User: How does a binder grip a site that mixes polar strand backbone, which needs hydrogen-bond partners, with hydrophobic side chains that need covering? The target is a WD40 repeat domain-containing protein from Actinomycetes, possibly just one domain of it, and the binder is a nanobody.

Target: DNTRILTGSNDNTARIWDATTGQPIHQLTGHTGWVRSVAWSPDNTRILTGSNDNTARIWDATTRKLLRRLPRSASTVNALTWSPDNTRILTGSNDNTARIWDATTGQPIHQLTGHT

Starting nanobody: QVQLVETGGGLVQAGGSLRLSCAASGRTLSILVMAWFRQAPGTEREFVALIFISGNAIYADSVKGRFVISRDNDKNMAYLQMNSLKSEDTAIYYCGAVVRGGSITPGNPGSYDYWGQGTQVTVSS

Here is the predicted structure of the unmutated complex.
């Protein structure tokens, strides 16, 4: 049973490690700020990253290619979650907003905090 | 079931050193990752360092170069050597363990299967 570990880094990458050997396997590059938050999709086919560059990104876990860049938020994306069925993404940012996105299209669905 | 017990906390002057220990007991499972997190009052639990079963380690930037994590796989122990301590290092330090396989994000507190009760570190100026 291969176990994969996903970490974010202040070198602006996310990294994938083999948990049994502790050896690094892959890097996900493209963010222009620290990768603060990472999450595997429940089916392990995709990776979600959130960054100080105010973006969240969705990656293919096998090919490591960028699949989607979500629209920039006003502040750091510091919280990430997938819906259990892999169809939606919840993002939270330092401006105390949470947003729901379609995980395939990257289109916004809801903003969960109050308005000014 | 795995129990984690942290020891070694206490009061130390800024610039000083302290060594934390985390003892894992219970079933004889391989512990894939052992980690240290910390929490100061009014803050979220913050990643400090983790160590893989191989001995490879990852550190938060705020502690890199000052803290060294190590482990003894035969004794199921993890250690955190904390050098050049600063007042901002004051926190309760928690040991966490990952034992289950799959796809894991060990920098996130929710990824850990077991936690210790914590040990207080206080750095005086």
């Amino acid at each position: 049973d291969n176990t994969r570990i996903l970490t974010g880094s202040n070198d602006n990458t996310a990294r994938i490690w083999d948990a049994t050997t502790g050896q690094p396997i892959h890097q996900l590059t493209g963010h222009t700020g620290w990768v603060r938050s990472v999450a595997w999709s429940p089916d392990n086919t995709r990776i979600l990253t959130g960054s100080n560059d105010n973006t969240a990104r969705i990656w293919d876990a096998t090919t490591r290619k960028l699949l989607r860049r979500l629209p920039r938020s006003a502040s750091t994306v510091n919280a990430l979650t997938w819906s259990p069925d892999n169809t939606r993404i919840l993002t939270g940012s330092n401006d105390n907003t949470a947003r729901i996105w379609d995980a395939t299209t990257g289109q916004p669905i809801h903003q969960l905090t109050g308005h000014t | 079931q795995v129990q984690l017990v942290e020891t070694g906390g206490g009061l130390v002057q800024a610039g000083g050193s302290l060594r934390l220990s985390c003892a894992a007991s219970g079933r004889t499972l391989s512990i894939l990752v052992m980690a240290w997190f910390r929490q100061a009052p009014g803050t979220e639990r913050e990643f400090v360092a983790l160590i893989f079963i191989s001995g490879n380690a990852i550190y938060a930037d705020s502690v890199k170069g000052r803290f060294v994590i190590s482990r003894d796989n035969d004794k199921n122990m993890a250690y955190l050597q904390m050098n050049s301590l600063k007042s901002e290092d004051t926190a309760i330090y928690y040991c966490g363990a990952v034992v289950r396989g799959g796809s894991i994000t060990p920098g996130n507190p929710g990824s850990y299967d077991y936690w210790g009760q914590g040990t207080q570190v206080t750095v005086s100026s």

Expert: The starting design divides the work. CDR3 pairs with the backbone of target Arg4 and Leu6, while CDR2 covers target Ile5, Trp17 and Gly22. Numbering is sequential along each chain. All structures and effects here come from structure prediction, with no binding measured. Each step is compared with the baseline, the best design so far.

User: Binder Ser54 hydrogen-bonds to the backbone of target Thr21, and binder Gly101 grazes target Thr3. Is the variant with S54H and G101Y expected to bind less well than the baseline?

Expert: Yes, weaker binding is predicted, so both are dropped. The variant has no reliable placement, leaving the responsible substitution unclear.

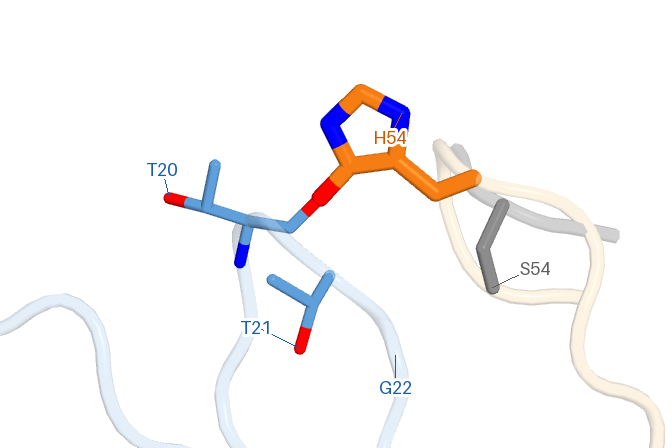
S54H near target Thr21 and Gly22, with the old side chain gray, the new one orange and target residues blue. Dashes in these pictures mark polar contacts in a single prediction; the text goes by what most predictions agree on, which may be fewer bonds.

User: Binder Gly102 pairs with the backbone of target Arg4, and binder Ser103 rests on target Trp40. Do G102M and S103D leave predicted affinity intact?

Expert: No, predicted affinity drops, and the baseline stands. No dependable pose emerges to show whether bulk or charge is at fault.

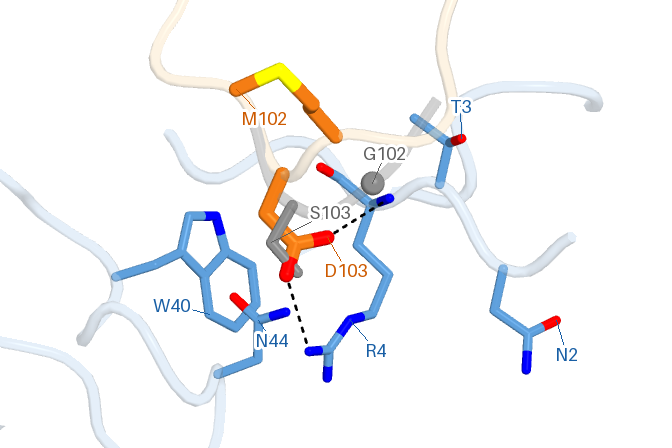
G102M and S103D near target Arg4 and Trp40.

User: Binder Phe52 covers target Ile5, Trp17 and Gly22, and binder Asn56 hydrogen-bonds to that glycine's backbone. Is the F52Y, N56S variant modelled as stronger or weaker?

Expert: Weaker in the prediction, so it is set aside. Its placement is uncertain. Burying a hydroxyl or shortening a hydrogen-bonding side chain could each be costly.

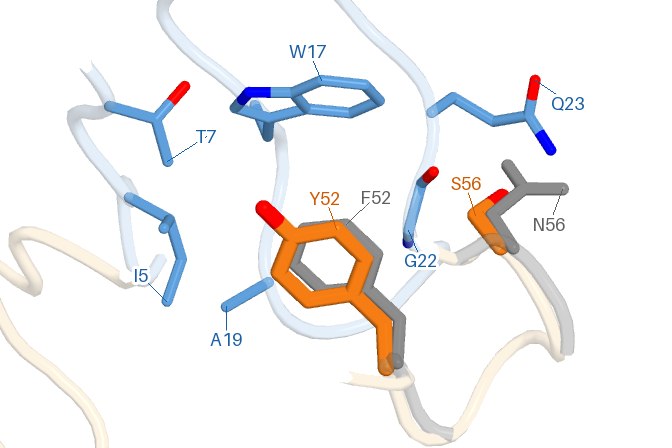
F52Y and N56S overlaid on the earlier pose, near target Ile5, Trp17 and Gly22.

User: Binder Ile104 touches target Ile5, and its backbone bonds to target Arg4, Leu6 and Trp40. Binder Pro106 touches target Ile5 and Thr7. What would you expect I104G and P106V to do to binding?

Expert: They are predicted to strengthen it, and both enter the baseline. Gly104 keeps the backbone bonds, Val106 adds one to target Leu6, and binder Leu32 gains contact with target Ala19. Valine has the backbone NH that proline lacks, which may extend the strand pairing, though neither substitution is tested alone.

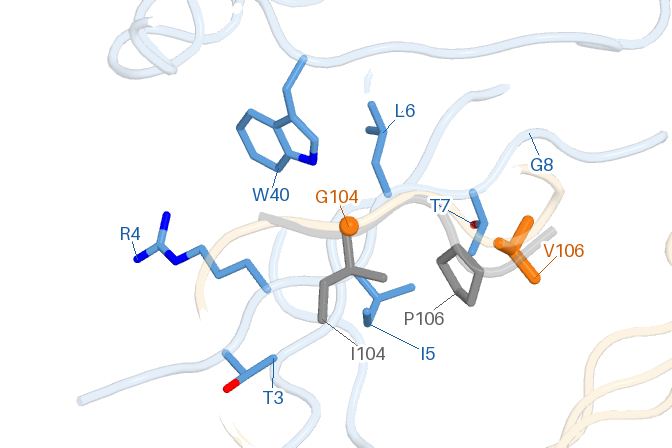
I104G and P106V along target Arg4 to Thr7.

User: Binder Phe52 now also touches target Ala19. Would F52W be expected to bind more poorly?

Expert: Yes, far poorer binding is expected, so phenylalanine stays. No convincing complex forms, perhaps because the indole is too large for this patch.

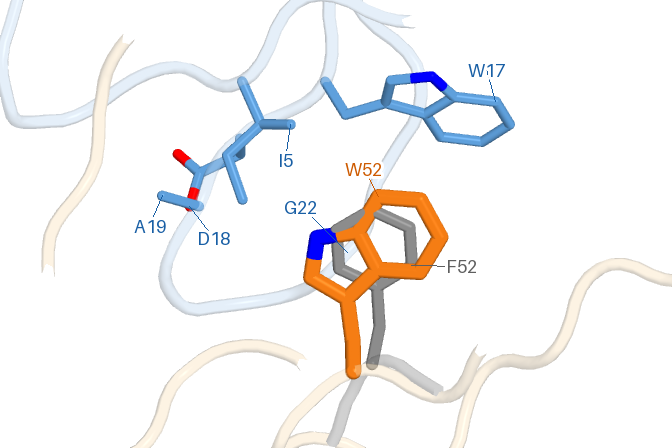
F52W among target Ile5, Trp17, Ala19 and Gly22.

User: Binder Ile53 skims target Ala19 to Thr21, and binder Arg100 brushes target Thr3. Does computed affinity survive I53L with R100Y?

Expert: No, computed affinity falls, and neither is kept. The pose is unresolved, and such faint original contacts do not explain the loss.

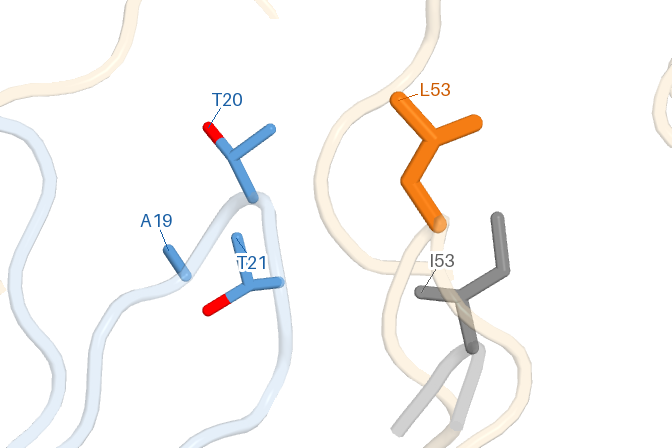
I53L beside target Ala19, Thr20 and Thr21.

User: The backbones of binder Gly101 and Val106 bond to target Thr3 and Leu6 respectively, and the valine touches target Thr7. Are G101D and V106S predicted to make a stronger or weaker binder?

Expert: A weaker one, as modelled, so the baseline holds. Those contacts all persist and offer no explanation. Reduced loop flexibility or lost hydrophobic surface might matter.

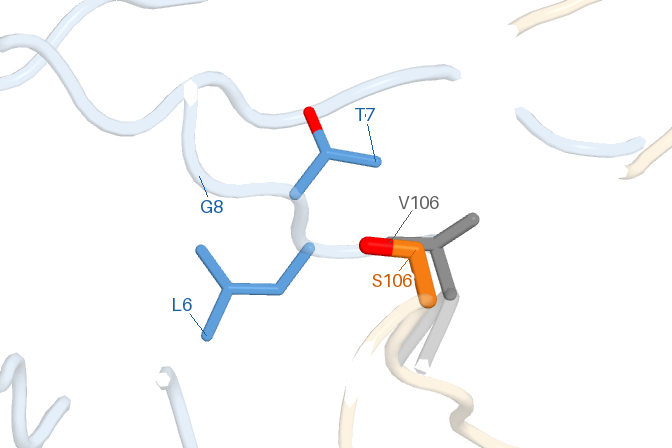
V106S beside target Leu6 and Thr7.

User: Binder Ser103 still leans on target Trp40. What is S103G expected to do to binding, if anything?

Expert: Weaken it greatly, by prediction, so it is rejected. The nanobody has no settled position. Removing the side chain plausibly sacrifices the tryptophan contact and, between two glycines, leaves CDR3 too floppy.

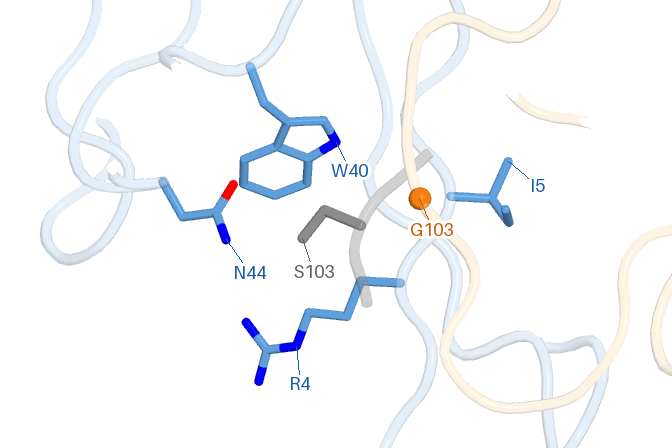
S103G overlaid on the earlier pose, near target Arg4 and Trp40.

User: F52L replaces the binder's ring over target Ile5, Trp17, Ala19 and Gly22. Is this variant predicted to bind less well?

Expert: Yes, weaker binding is predicted, and Phe52 remains. The pose is again unreliable. Since tryptophan also loses, the patch seems to prefer a flat ring of phenylalanine's size.

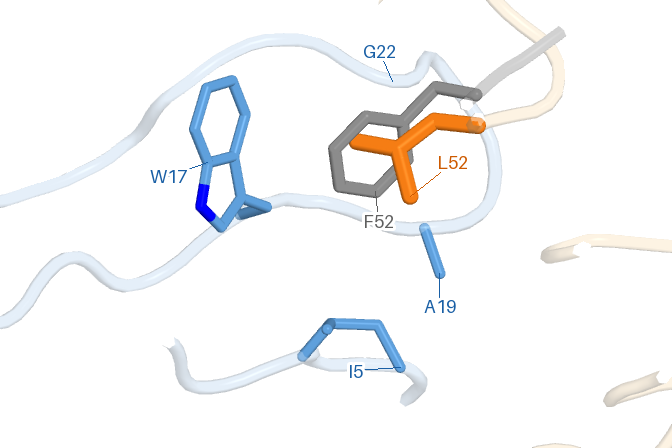
F52L among target Ile5, Trp17, Ala19 and Gly22.

User: Binder Ile53 hardly reaches target Ala19 to Thr21, while binder Ser54 now bonds to the backbone of target Gly22. Do I53R and S54N preserve modelled affinity?

Expert: Predicted affinity actually increases, and both are carried forward. Asn54 bonds to the backbones of target Thr21 and Gly22, while Arg53 has no lasting partner. Binder Arg100 gains a backbone bond to target Thr3, and binder Phe52 loses target Ile5. The amide may bridge this loop better than a hydroxyl, although arginine could contribute indirectly.

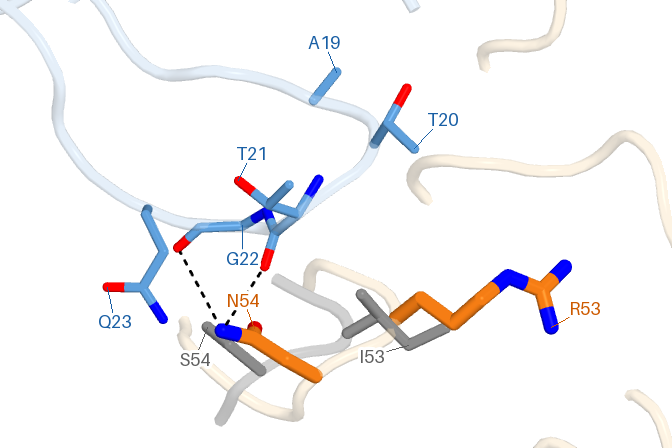
I53R and S54N beside target Ala19 to Gln23.

User: Binder Arg100 and Gly102 bond through their backbones to target Thr3 and Arg4 respectively, and binder Thr105 touches target Val38. Is a variant with R100Y, G102Y and T105I expected to be stronger or weaker?

Expert: Much weaker, by prediction, and all are discarded. There is no trustworthy pose, but the added bulk may obstruct strand pairing.

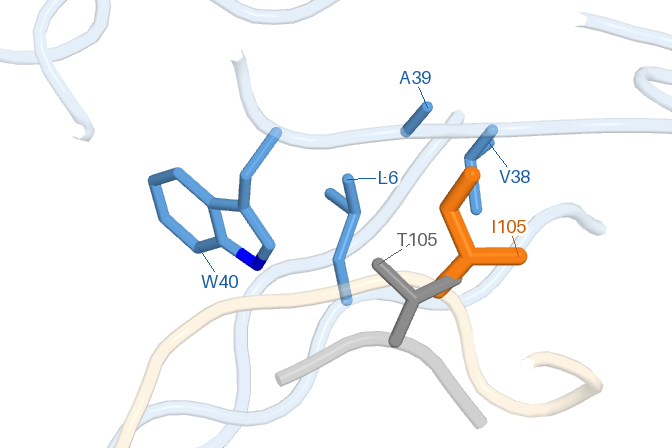
T105I overlaid on the earlier pose, near target Leu6 and Val38.

User: Binder Ser103 now hydrogen-bonds to target Arg4 as well as touching target Trp40. What do you expect from S103R?

Expert: Stronger binding is expected, making this the baseline. Arg103 lies against target Arg4, Trp40 and Asn44 and bonds to the backbone of target Asn2. Binder Val106 gains target Ile5, while binder Ile58 loses target Thr7. The longer reach apparently outweighs placing two positive charges close together.

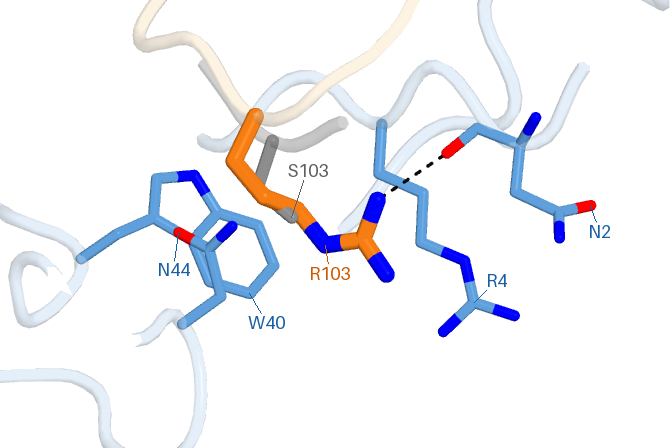
S103R among target Asn2, Arg4, Trp40 and Asn44.

User: Binder Leu32, in CDR1, touches target Thr3 and Ala19. Would L32I be expected to bind less well?

Expert: Yes, weaker binding is predicted, so leucine stays. Ile32 keeps only target Ala19, and hydrogen bonds vanish from binder Asn54 to target Gly22 and from binder Gly101 to target Thr3. Branching nearer the backbone may shift the neighboring loops.

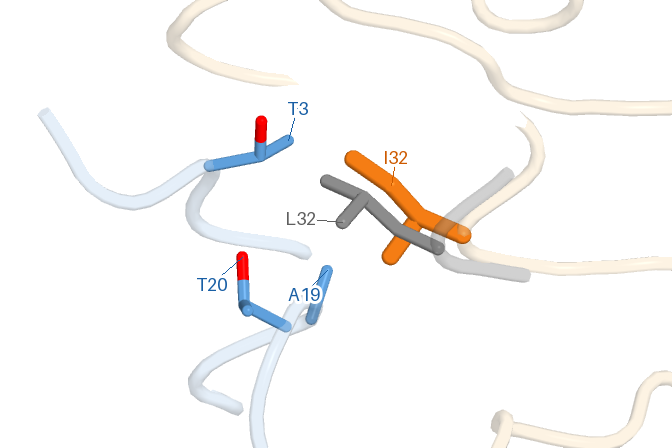
L32I near target Thr3 and Ala19.

User: Binder Asn54 and Asn56 bond to the target backbone around Gly22, and binder Gly104 pairs with target Arg4 and Leu6. Do N54F, N56I and G104A leave computed affinity intact?

Expert: No, modelled affinity drops sharply, and none is kept. Phe54 and Ile56 touch the target loop without hydrogen-bonding, while Ala104 retains its backbone bonds. Packing around target Ile5 and Leu6 rearranges, and binder Gly102 loses its bond to target Arg4. Leaving the loop's polar backbone without partners is a plausible cost.

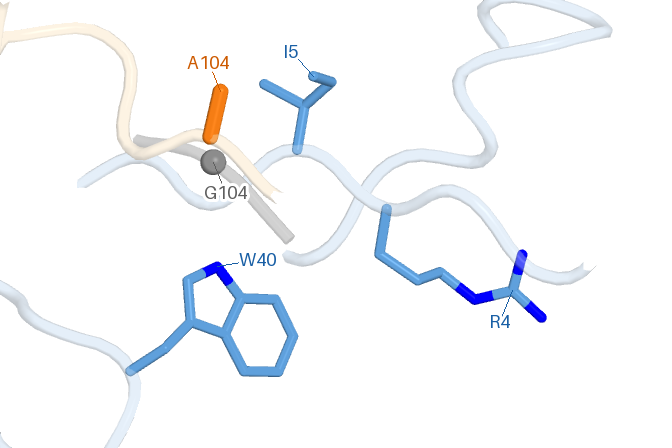
G104A near target Arg4, Ile5 and Trp40.

User: Binder Asn56 bonds to the backbone of target Gly22, and binder Thr105 sits against target Leu6 and Val38. Is the N56M, T105D variant modelled as stronger or weaker?

Expert: Far weaker in the prediction, so the baseline is unchanged. Without a credible pose, this step cannot separate their effects.

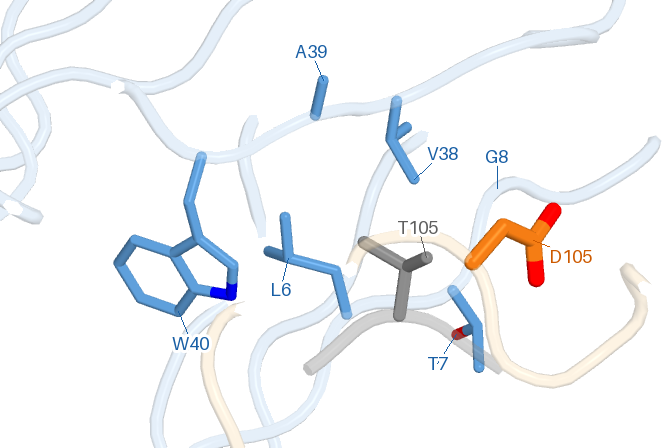
T105D near target Leu6, Val38, Ala39 and Trp40.

User: What would T105D alone do, replacing the binder threonine that meets target Leu6 and Val38?

Expert: It is predicted to weaken binding, so it is not adopted here. Asp105 trades those hydrophobic contacts for target Ala39 and a bond to the backbone of target Trp40, apparently a poor exchange. The larger loss in the previous step suggests that N56M adds harm.

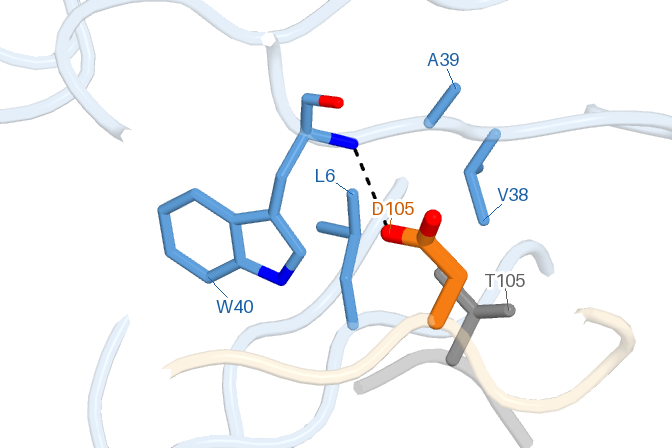
T105D beside target Val38, Ala39 and Trp40.

User: Binder Gly102 and Gly104 pair with the target strand at Arg4 and Leu6, and binder Thr105 touches target Leu6 and Val38. Is a variant combining G102S, G104I and T105D expected to bind less well?

Expert: No, better binding is predicted, and all three join the baseline. The strand pairing holds, Ile104 covers target Thr3 and Ile5, and Asp105 again meets target Ala39 and Trp40. Binder Val33 and Phe52 gain target Ile5, and binder Ile58 regains target Thr7, though binder Asn54 loses its bond to target Gly22. Fuller hydrophobic packing may offset the aspartate's cost, but the contributions of Ser102 and Ile104 cannot be separated.

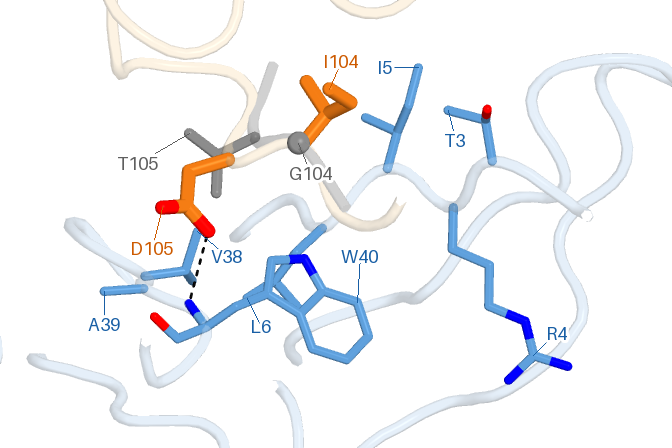
G104I and T105D near target Thr3, Ile5, Ala39 and Trp40.

User: Binder Val33 touches target Ile5, while binder Asp105 touches target Ala39 and bonds to the backbone of target Trp40. Does modelled affinity hold with V33I and D105I?

Expert: No, predicted affinity falls steeply, and both are rejected. The placement is doubtful, so crowding at target Ile5 and loss of the aspartate's bond are only possibilities.

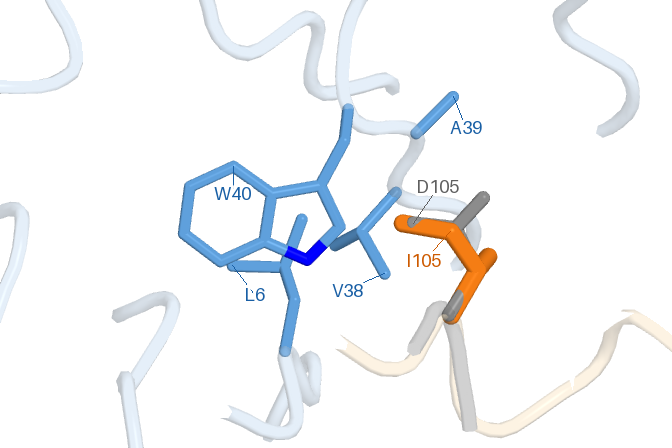
D105I overlaid on the earlier pose, near target Ala39 and Trp40.

User: Which design is best overall?

Expert: The one carrying I53R, S54N, G102S, S103R, T105D and P106V. It is predicted to bind far better than the start, with a confidently modelled interface.

Final nanobody: QVQLVETGGGLVQAGGSLRLSCAASGRTLSILVMAWFRQAPGTEREFVALIFRNGNAIYADSVKGRFVISRDNDKNMAYLQMNSLKSEDTAIYYCGAVVRGSRIDVGNPGSYDYWGQGTQVTVSS

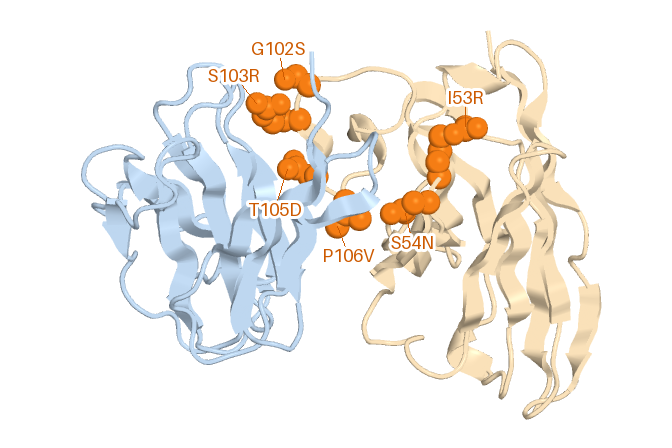
The final complex, with the target pale blue, the binder pale orange and side chains that differ from the start as orange spheres.

User: What does this target want from a binder?

Expert: The predictions favor a CDR3 that pairs with the backbone of target Arg4 and Leu6 through binder positions 102, 104 and 106. The better designs have a small residue at 102, valine at 106, and arginine at 103 reaching target Trp40. Binder position 104 accepts glycine or isoleucine depending on its neighbors, and aspartate at 105 is favored only alongside Ser102 and Ile104.

They also favor binder Phe52 over target Ile5 and Trp17, binder Leu32 spanning target Thr3 and Ala19, and asparagines at binder positions 54 and 56 to satisfy the target backbone at Thr21 and Gly22.

In the binder, they argue against resizing Phe52, isoleucine at 32 and glycine at 103. Bulky residues at 102, isoleucine at 105 and hydrophobic replacements for the asparagines also look unfavorable, though that evidence comes only from combined substitutions.